Mutating a minibinder against a VRR-NUC domain protein

The target is a VRR-NUC domain protein from Bacillota.

Target sequence: MVEQEKKVEKAMVRMLWNLGCESYKFVSPNCRGVPDRLFITEEGKVFFAELKTIKGRLSSLQENQIKKLKALKQEVYVIYGMEGVRKFVEDFQNNRLSGTEYR

Starting minibinder: MSRRRDEEEEERRELERMREILESIKSNARRLRELHRELLEGSGDPEELARERRRVSGSIEFNLEELDEILARKEERERRQ

Co-folded model of the target and the binder:
């Protein structure tokens, strides 16, 4: 079965919704390197997330935009595949999110 | 004003604007959480809460559009340099 980015994104949105999070799609006709979504936690904190398949890679444009957001002290995560989602959600639930990439 | 000074001032304004946008998103995120709690607790008028939620969500969407425009301008400028 071929894993698709849309499937990974939907799983992330659904699982975090069940934990009190809302999300906004970061739709942009002007800049294609921005992260896929902004998430808002139950506590009112925000983070950006890019969803990839397990074999996905960041484009150079995506890397640049993520660097800009991190320079502004934003939390930005890149999540790869369904296993990445599972690990992210586990760390989120246990208040131990760290680093940038989840695989 | 020299070209270099003009460019440095534009970069400063962009950084300040992005910080303001991000603070607005965070403020609206906290407001959204408060509205969510009121809905779950059944307190207040549900129609008024729904209207306020739509307003707050619209503000977040507008802020993301502004952020996108600034990020696009910065990327375009960096590509030309």
């Amino acid at each position: 079965m071929v894993e698709q980015e849309k499937k990974v994104e939907k799983a992330m949105v659904r699982m975090l919704w069940n934990l009190g999070c809302e999300s906004y799609k970061f739709v942009s006709p002007n800049c294609r390197g921005v992260p896929d979504r902004l998430f808002i936690t139950e506590e009112g904190k925000v983070f950006f997330a890019e969803l990839k398949t397990i074999k996905g890679r960041l484009s150079s444009l995506q890397e640049n935009q993520i660097k800009k957001l991190k320079a502004l002290k934003q939390e930005v995560y890149v999540i790869y595949g369904m296993e990445g989602v599972r690990k992210f959600v586990e760390d989120f639930q246990n208040n131990r999110l760290s680093g940038t990439e989840y695989r | 004003m020299s070209r270099r000074r003009d460019e440095e001032e534009e970069e400063r304004r962009e950084l300040e604007r992005m910080r303001e946008i991000l603070e607005s998103i965070k403020s609206n995120a906290r407001r959204l959480r408060e509205l969510h709690r009121e809905l779950l607790e059944g307190s207040g008028d549900p129609e008024e809460l729904a209207r306020e939620r739509r307003r707050v969500s619209g503000s977040i969407e507008f802020n993301l559009e502004e952020l996108d425009e600034i990020l696009a301008r910065k990327e375009e400028r960096e590509r030309r340099q």

Every structure and every effect on binding described here is computed, and none has been measured.

Our first candidate, K26E/A29S, scores far below the starting design, which is our parent. In the parent's first helix, Lys26 lies against the target's Val46 and Ala29 against its Ile40. The candidate cannot be placed reliably on the target, so its contacts are unknown. A negative charge and a hydroxyl may be poor company for these hydrophobic strand residues.

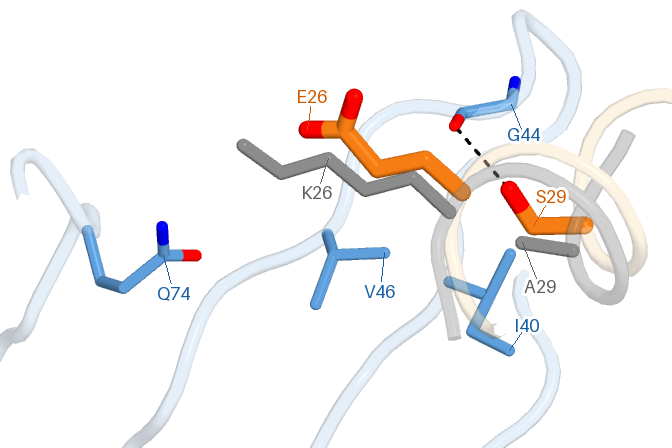
A29S and K26E near target Ile40 and Val46, with old side chains gray, new ones orange and target residues blue. The close-ups each come from a single predicted structure, whose polar contacts are dashed; a bond that most other predictions lack is treated as absent in the text.

Candidate 2 is R19H/R33I/R53E, and computed binding drops sharply. Binder Arg19 only grazes the target's Leu72, but Arg33 hydrogen-bonds to the backbone of target Glu42, and Arg53 forms a salt bridge with target Glu22. No dependable pose emerges. Isoleucine's side chain cannot donate that hydrogen bond, and Glu53 would face a like charge, so either could be responsible.

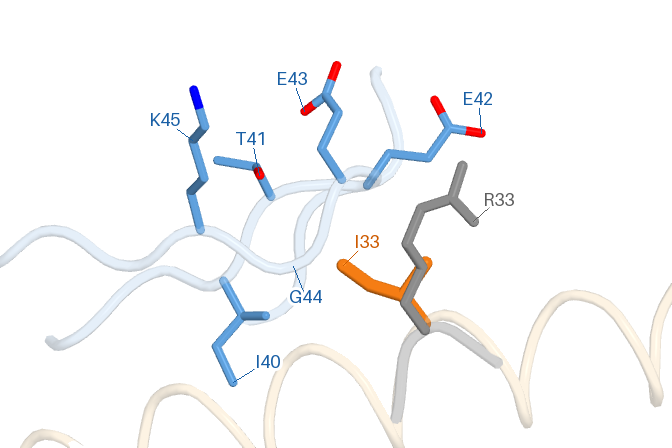
R33I laid onto the parent's pose, beside target residues Ile40 to Lys45.

With L15N/R19I, predicted affinity is much lower. The binder's Leu15 rests on the target's helical Leu72, and asparagine gives up that contact. The new Ile19 does reach Leu72, but moving the hydrophobic contact one turn along the helix apparently fails to compensate.

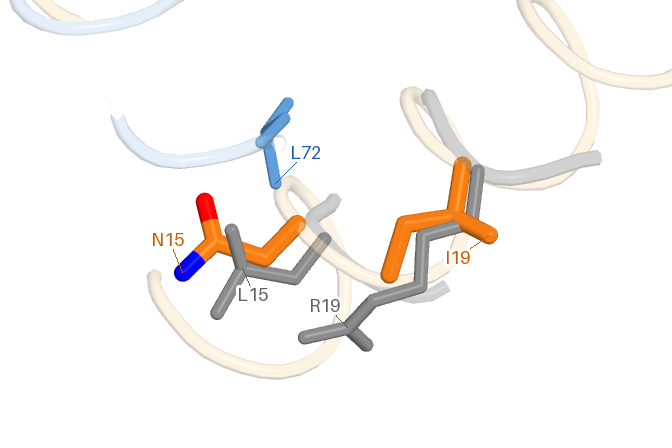
L15N and R19I beside target Leu72.

R33Q/S57Y/A72Y is expected to hurt badly. Besides Arg33, it replaces two small residues in the binder's second helix: Ser57, which hydrogen-bonds to target Tyr24, and Ala72, which sits against target Asn30 and Cys31. The complex becomes uncertain, perhaps because tyrosines crowd these close approaches.

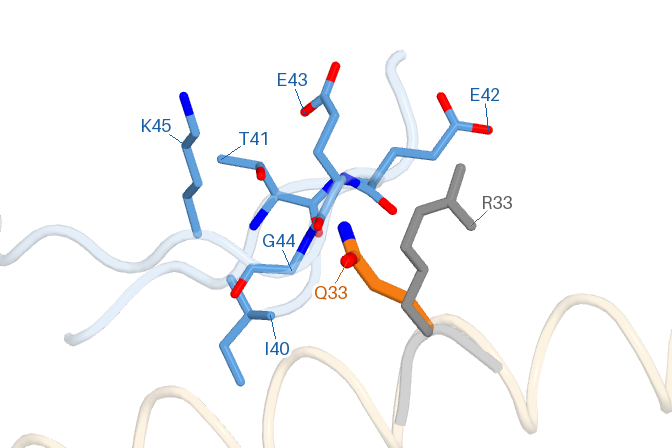
R33Q laid onto the parent's pose, near target Glu42 and its neighbors.

Next comes L64V/D68S, expected to be a much weaker binder. Its Val64 still touches target Phe26, as leucine does. But binder Asp68 hydrogen-bonds to target Ser28, Asn30 and the Cys31 backbone, whereas serine merely brushes Phe26 and Val27. Contacts elsewhere shift both ways, and losing the grip on this loop is a plausible cost.

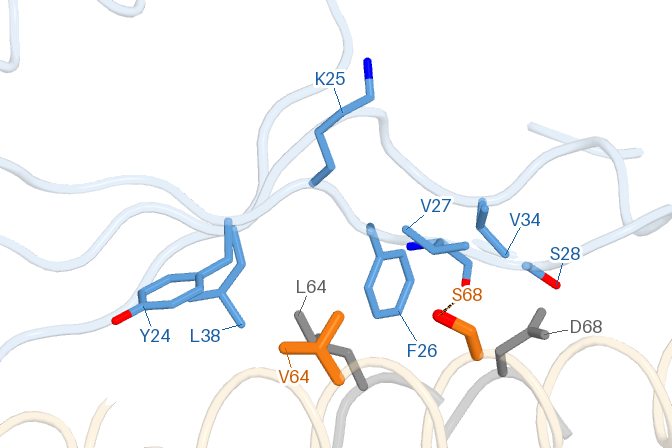
D68S and L64V with target Tyr24, Phe26, Ser28 and nearby residues.

Candidate 6, A29R/L32I/E69D, also scores far below the parent. Binder Ala29 meets target Ile40, Leu32 meets target Tyr24, and Glu69 hardly reaches the target's Asn30. With no trustworthy pose we can only infer, but a long, charged arginine seems hard to fit where a methyl group sits.

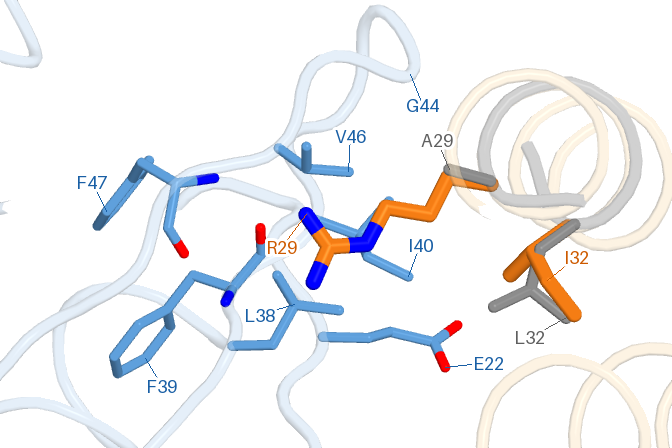
A29R and L32I laid onto the parent's pose, near target Leu38, Ile40 and Val46.

For I60M/L67G/E75A, computed binding goes down steeply. In the parent's second helix, Ile60 leans on target Tyr24, Leu67 leans on target Phe26, and Glu75 pairs with target Lys68. The candidate finds no convincing placement. Glycine removes a hydrophobic side chain and tends to loosen helices, while alanine removes a salt bridge.

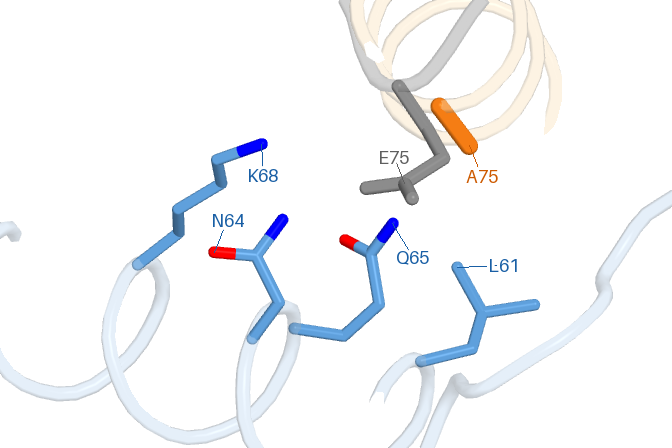
E75A beside target Leu61, Asn64, Gln65 and Lys68.

Candidate 8 is E65Q/L71M, and predicted affinity is higher. Binder position 65 makes no lasting contact as either glutamate or glutamine. At 71, leucine touches the target's Lys68, while methionine reaches its Val34, Gln65 and Leu69. The flexible chain seems to fit between a target loop and helix, making it the likelier contributor, though it is not tested alone. Both mutations carry forward in the new parent.

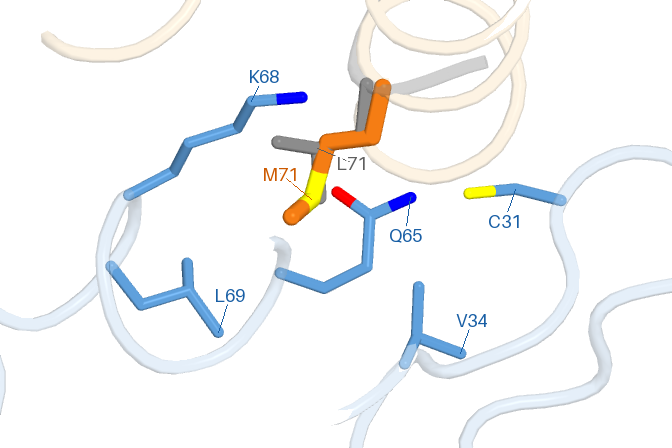
L71M among target Cys31, Val34, Gln65, Lys68 and Leu69.

Against this parent, R53W/L67D is expected to hurt greatly. Binder Arg53 holds the salt bridge to target Glu22, and Leu67 now touches both Phe26 and Phe48 of the target. The pose becomes unreliable. Tryptophan cannot replace the charge pair, and aspartate would put a negative charge against aromatic rings.

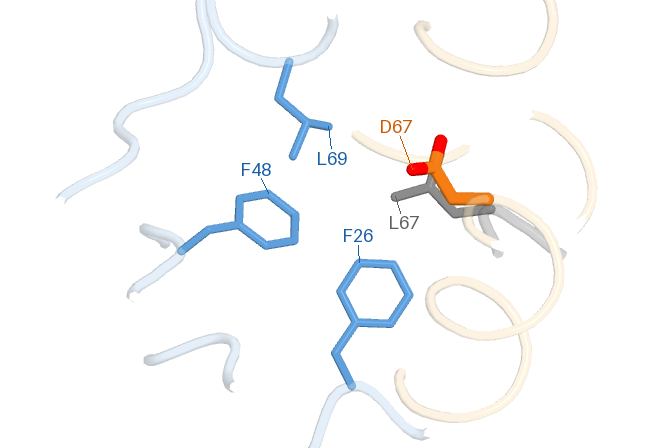
L67D laid onto the parent's pose, with target Phe26, Phe48 and Leu69.

Predicted affinity is far lower for L22N/L64H. The parent's Leu22 nestles against target Phe48, Leu72 and Gln74, and its Leu64 against target Phe26 and Leu38. No clear binding arrangement remains, probably because both helices now bring polar groups to a largely hydrophobic surface.

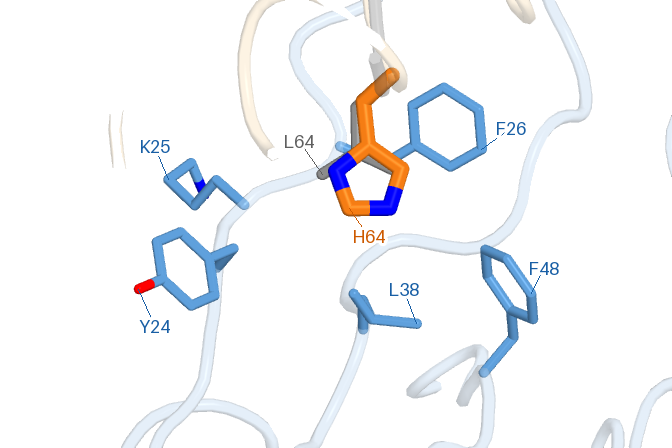
L64H laid onto the parent's pose, near target Tyr24, Phe26, Leu38 and Phe48.

Candidate 11, K26T/D68Y/M71W, scores far below the parent. Its Thr26 only skims target Val46. Tyr68 trades aspartate's hydrogen bond to target Ser28 for added contact with Phe26 and Val34, and Trp71 extends to target Cys31 and Pro35. Meanwhile binder Leu67 loses both target phenylalanines. Two large rings may be competing for the same space.

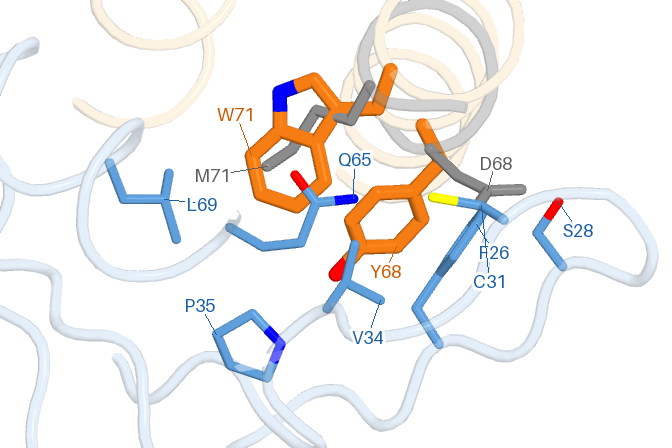
D68Y and M71W with target Phe26, Cys31, Val34, Pro35 and nearby residues.

With E61K/E75R, computed binding goes down. The binder's Lys61 keeps glutamate's contact with target Tyr24, and Arg75 still touches target Leu61. What disappears is the salt bridge to target Lys68, which suggests that a negative charge suits position 75.

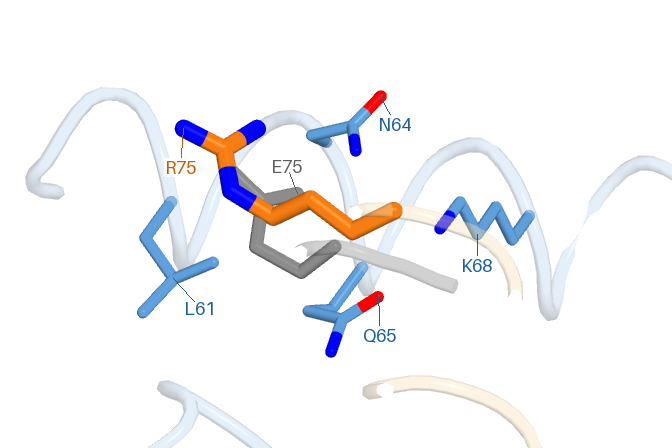
E75R beside target Leu61, Asn64, Gln65 and Lys68.

R37I/M71K is expected to be a far weaker binder, and its position on the target is unresolved. Binder Arg37 scarcely meets target Glu42, so suspicion falls on position 71. Lysine is flexible like methionine, but would bring a charge to the target's Val34 and Leu69, close to its Lys68.

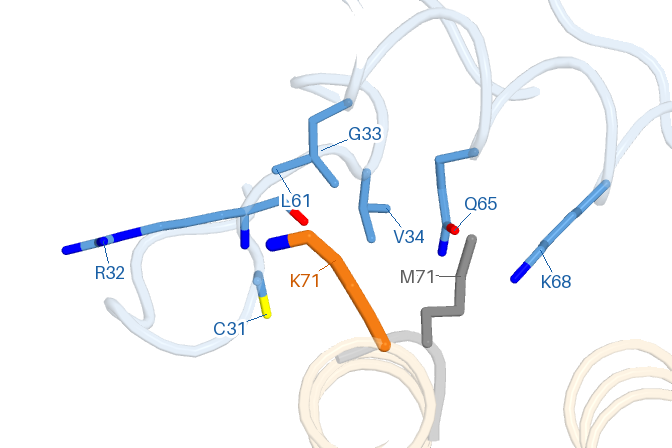
M71K near target Val34, Gln65, Lys68 and their neighbors.

Candidate 14, K26H/R33N/D68Y, is expected to help. Its His26 keeps lysine's contact with target Val46 and adds a hydrogen bond to target Gln74. Asn33 gives up the salt bridge that arginine makes in this parent with target Glu22, but preserves the bond to the Glu42 backbone. Tyr68 loses aspartate's bond to target Ser28, spreads across Phe26, Cys31, Val34, Pro35 and Phe48, and hydrogen-bonds to the Pro35 backbone.

Binder Ile25 also gains target Leu38 and Val46, while Leu67 lets go of target Phe26. The same tyrosine appears in candidate 11, so any benefit probably depends on its companions, perhaps on having methionine next door. No single mutation can take the credit, and all three pass into the new parent.

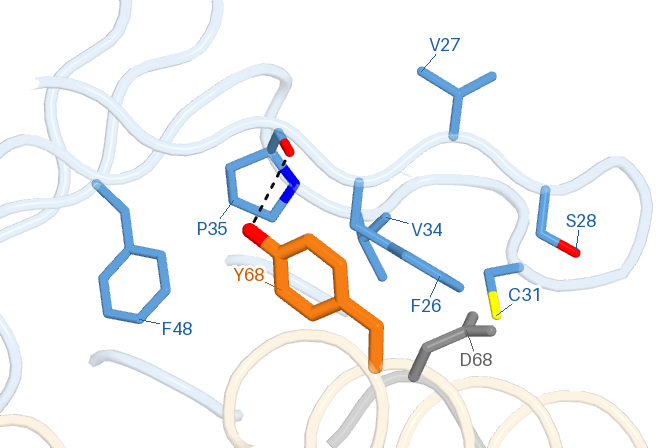
D68Y among target Phe26, Cys31, Val34, Pro35 and Phe48.

A29H/E78Y scores far below this parent. The binder's Ala29 now fits against target Ile40 and Gly44, and Glu78 forms a salt bridge with target Lys68. The resulting pose cannot be trusted. Histidine may be too bulky for that spot, and tyrosine lacks the charge for the bridge.

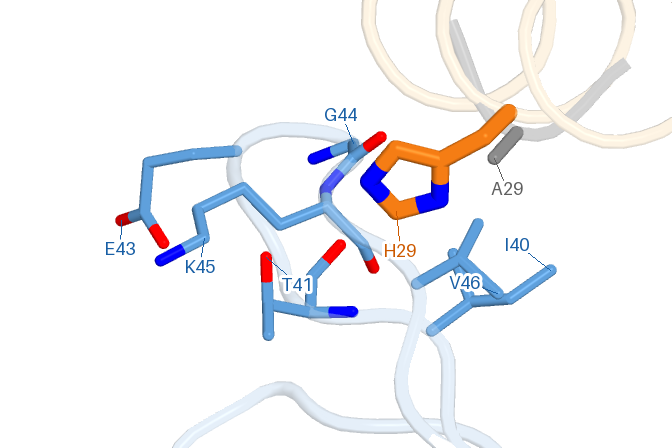
A29H laid onto the parent's pose, near target Ile40, Gly44 and Val46.

For L22F/E75L, predicted affinity is lower. Binder Phe22 keeps leucine's partners and adds target Leu69. Leu75 touches target Leu61 and Gln65, but forfeits glutamate's hydrogen bond to Asn64 and salt bridge to Lys68. Binder Lys74 also parts from that target lysine. The added hydrophobic contact seems not to repay these losses.

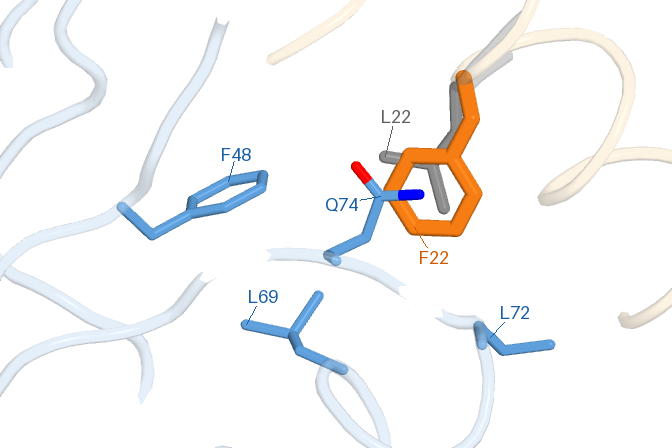
L22F among target Phe48, Leu69, Leu72 and Gln74.

Candidate 17 is H26I/Q65V/Y68F, and computed binding falls a long way. Its Ile26 loses the hydrogen bond to target Gln74, and Val65 only grazes target Phe26, which glutamine touches in this parent. Phe68 keeps most of tyrosine's partners but loses target Pro35 and the backbone bond. Several first-helix contacts go too. Polar tips seem to matter even on this hydrophobic surface.

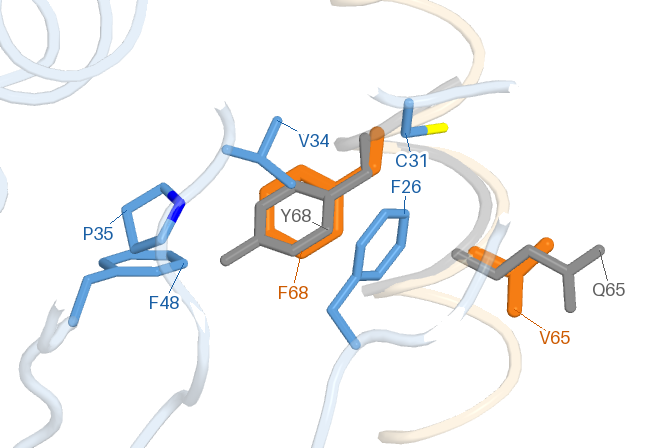
Y68F and Q65V with target Phe26, Cys31, Val34, Pro35 and Phe48.

I25Y/I60Y is expected to hurt severely. Binder Ile25 sits on target Leu38 and Val46, and Ile60 on target Tyr24 and Ile40, all strand residues. The candidate has no well-defined pose, possibly because two tyrosines cannot fit between the binder's helices and this sheet.

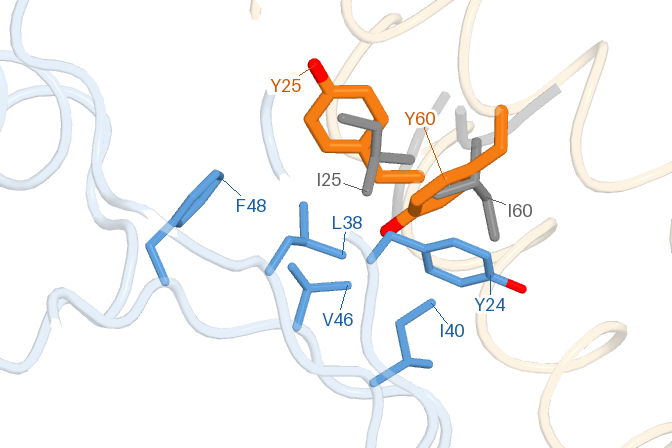
I60Y and I25Y with target Tyr24, Leu38, Ile40, Val46 and Phe48.

With A29E/Q65A, predicted affinity is again far lower, and the placement is uncertain. Alanine shortens the binder's reach toward target Phe26, while glutamate brings bulk and charge to target Ile40 and Gly44. Every replacement of Ala29 has accompanied a large predicted loss, though always alongside other mutations.

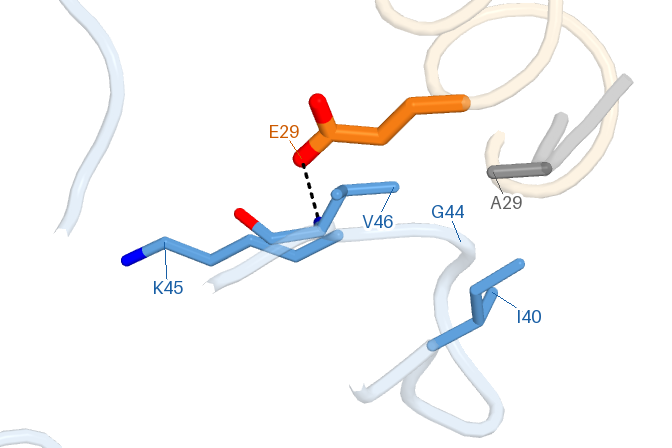
A29E beside target Ile40, Gly44, Lys45 and Val46.

The best design overall is candidate 14, which carries K26H/R33N/E65Q/D68Y/L71M. It scores above the starting design, and its interface is predicted with confidence.

Final sequence: MSRRRDEEEEERRELERMREILESIHSNARRLNELHRELLEGSGDPEELARERRRVSGSIEFNLQELYEIMARKEERERRQ

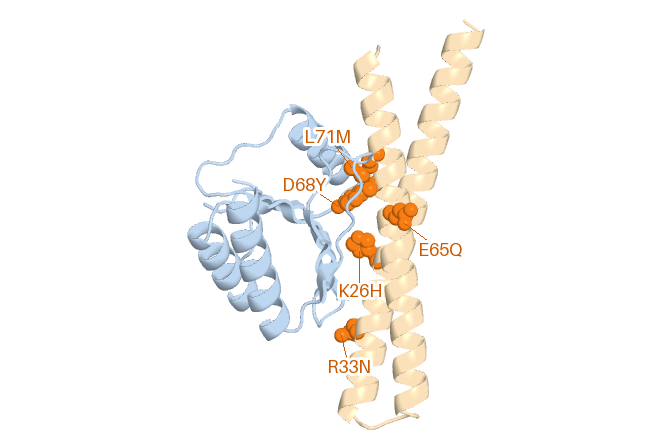
The final complex, with the target pale blue, the binder pale orange and side chains that differ from the start as orange spheres.

So what does this target want? The predictions favor medium-sized hydrophobic side chains at binder positions 22, 25, 60, 64 and 67, covering the target's Tyr24, Phe26, Leu38, Ile40, Val46, Phe48 and Leu72. They favor small residues at close approaches, especially Ala29, and probably Ser57 and Ala72. Around the target's Val34, they favor the binder's Tyr68, with its backbone hydrogen bond, beside a flexible, uncharged Met71.

Around that core, the preferred design uses His26 to bond with target Gln74, Asn33 to reach the target's Glu42 backbone, Arg53 to pair with target Glu22, and Glu75 and Glu78 to pair with target Lys68. The predictions argue against putting charges or small polar groups in place of the core leucines, forcing large rings into tight sites, and giving up those salt bridges. Since every candidate changes several residues, these preferences remain inferences about combinations.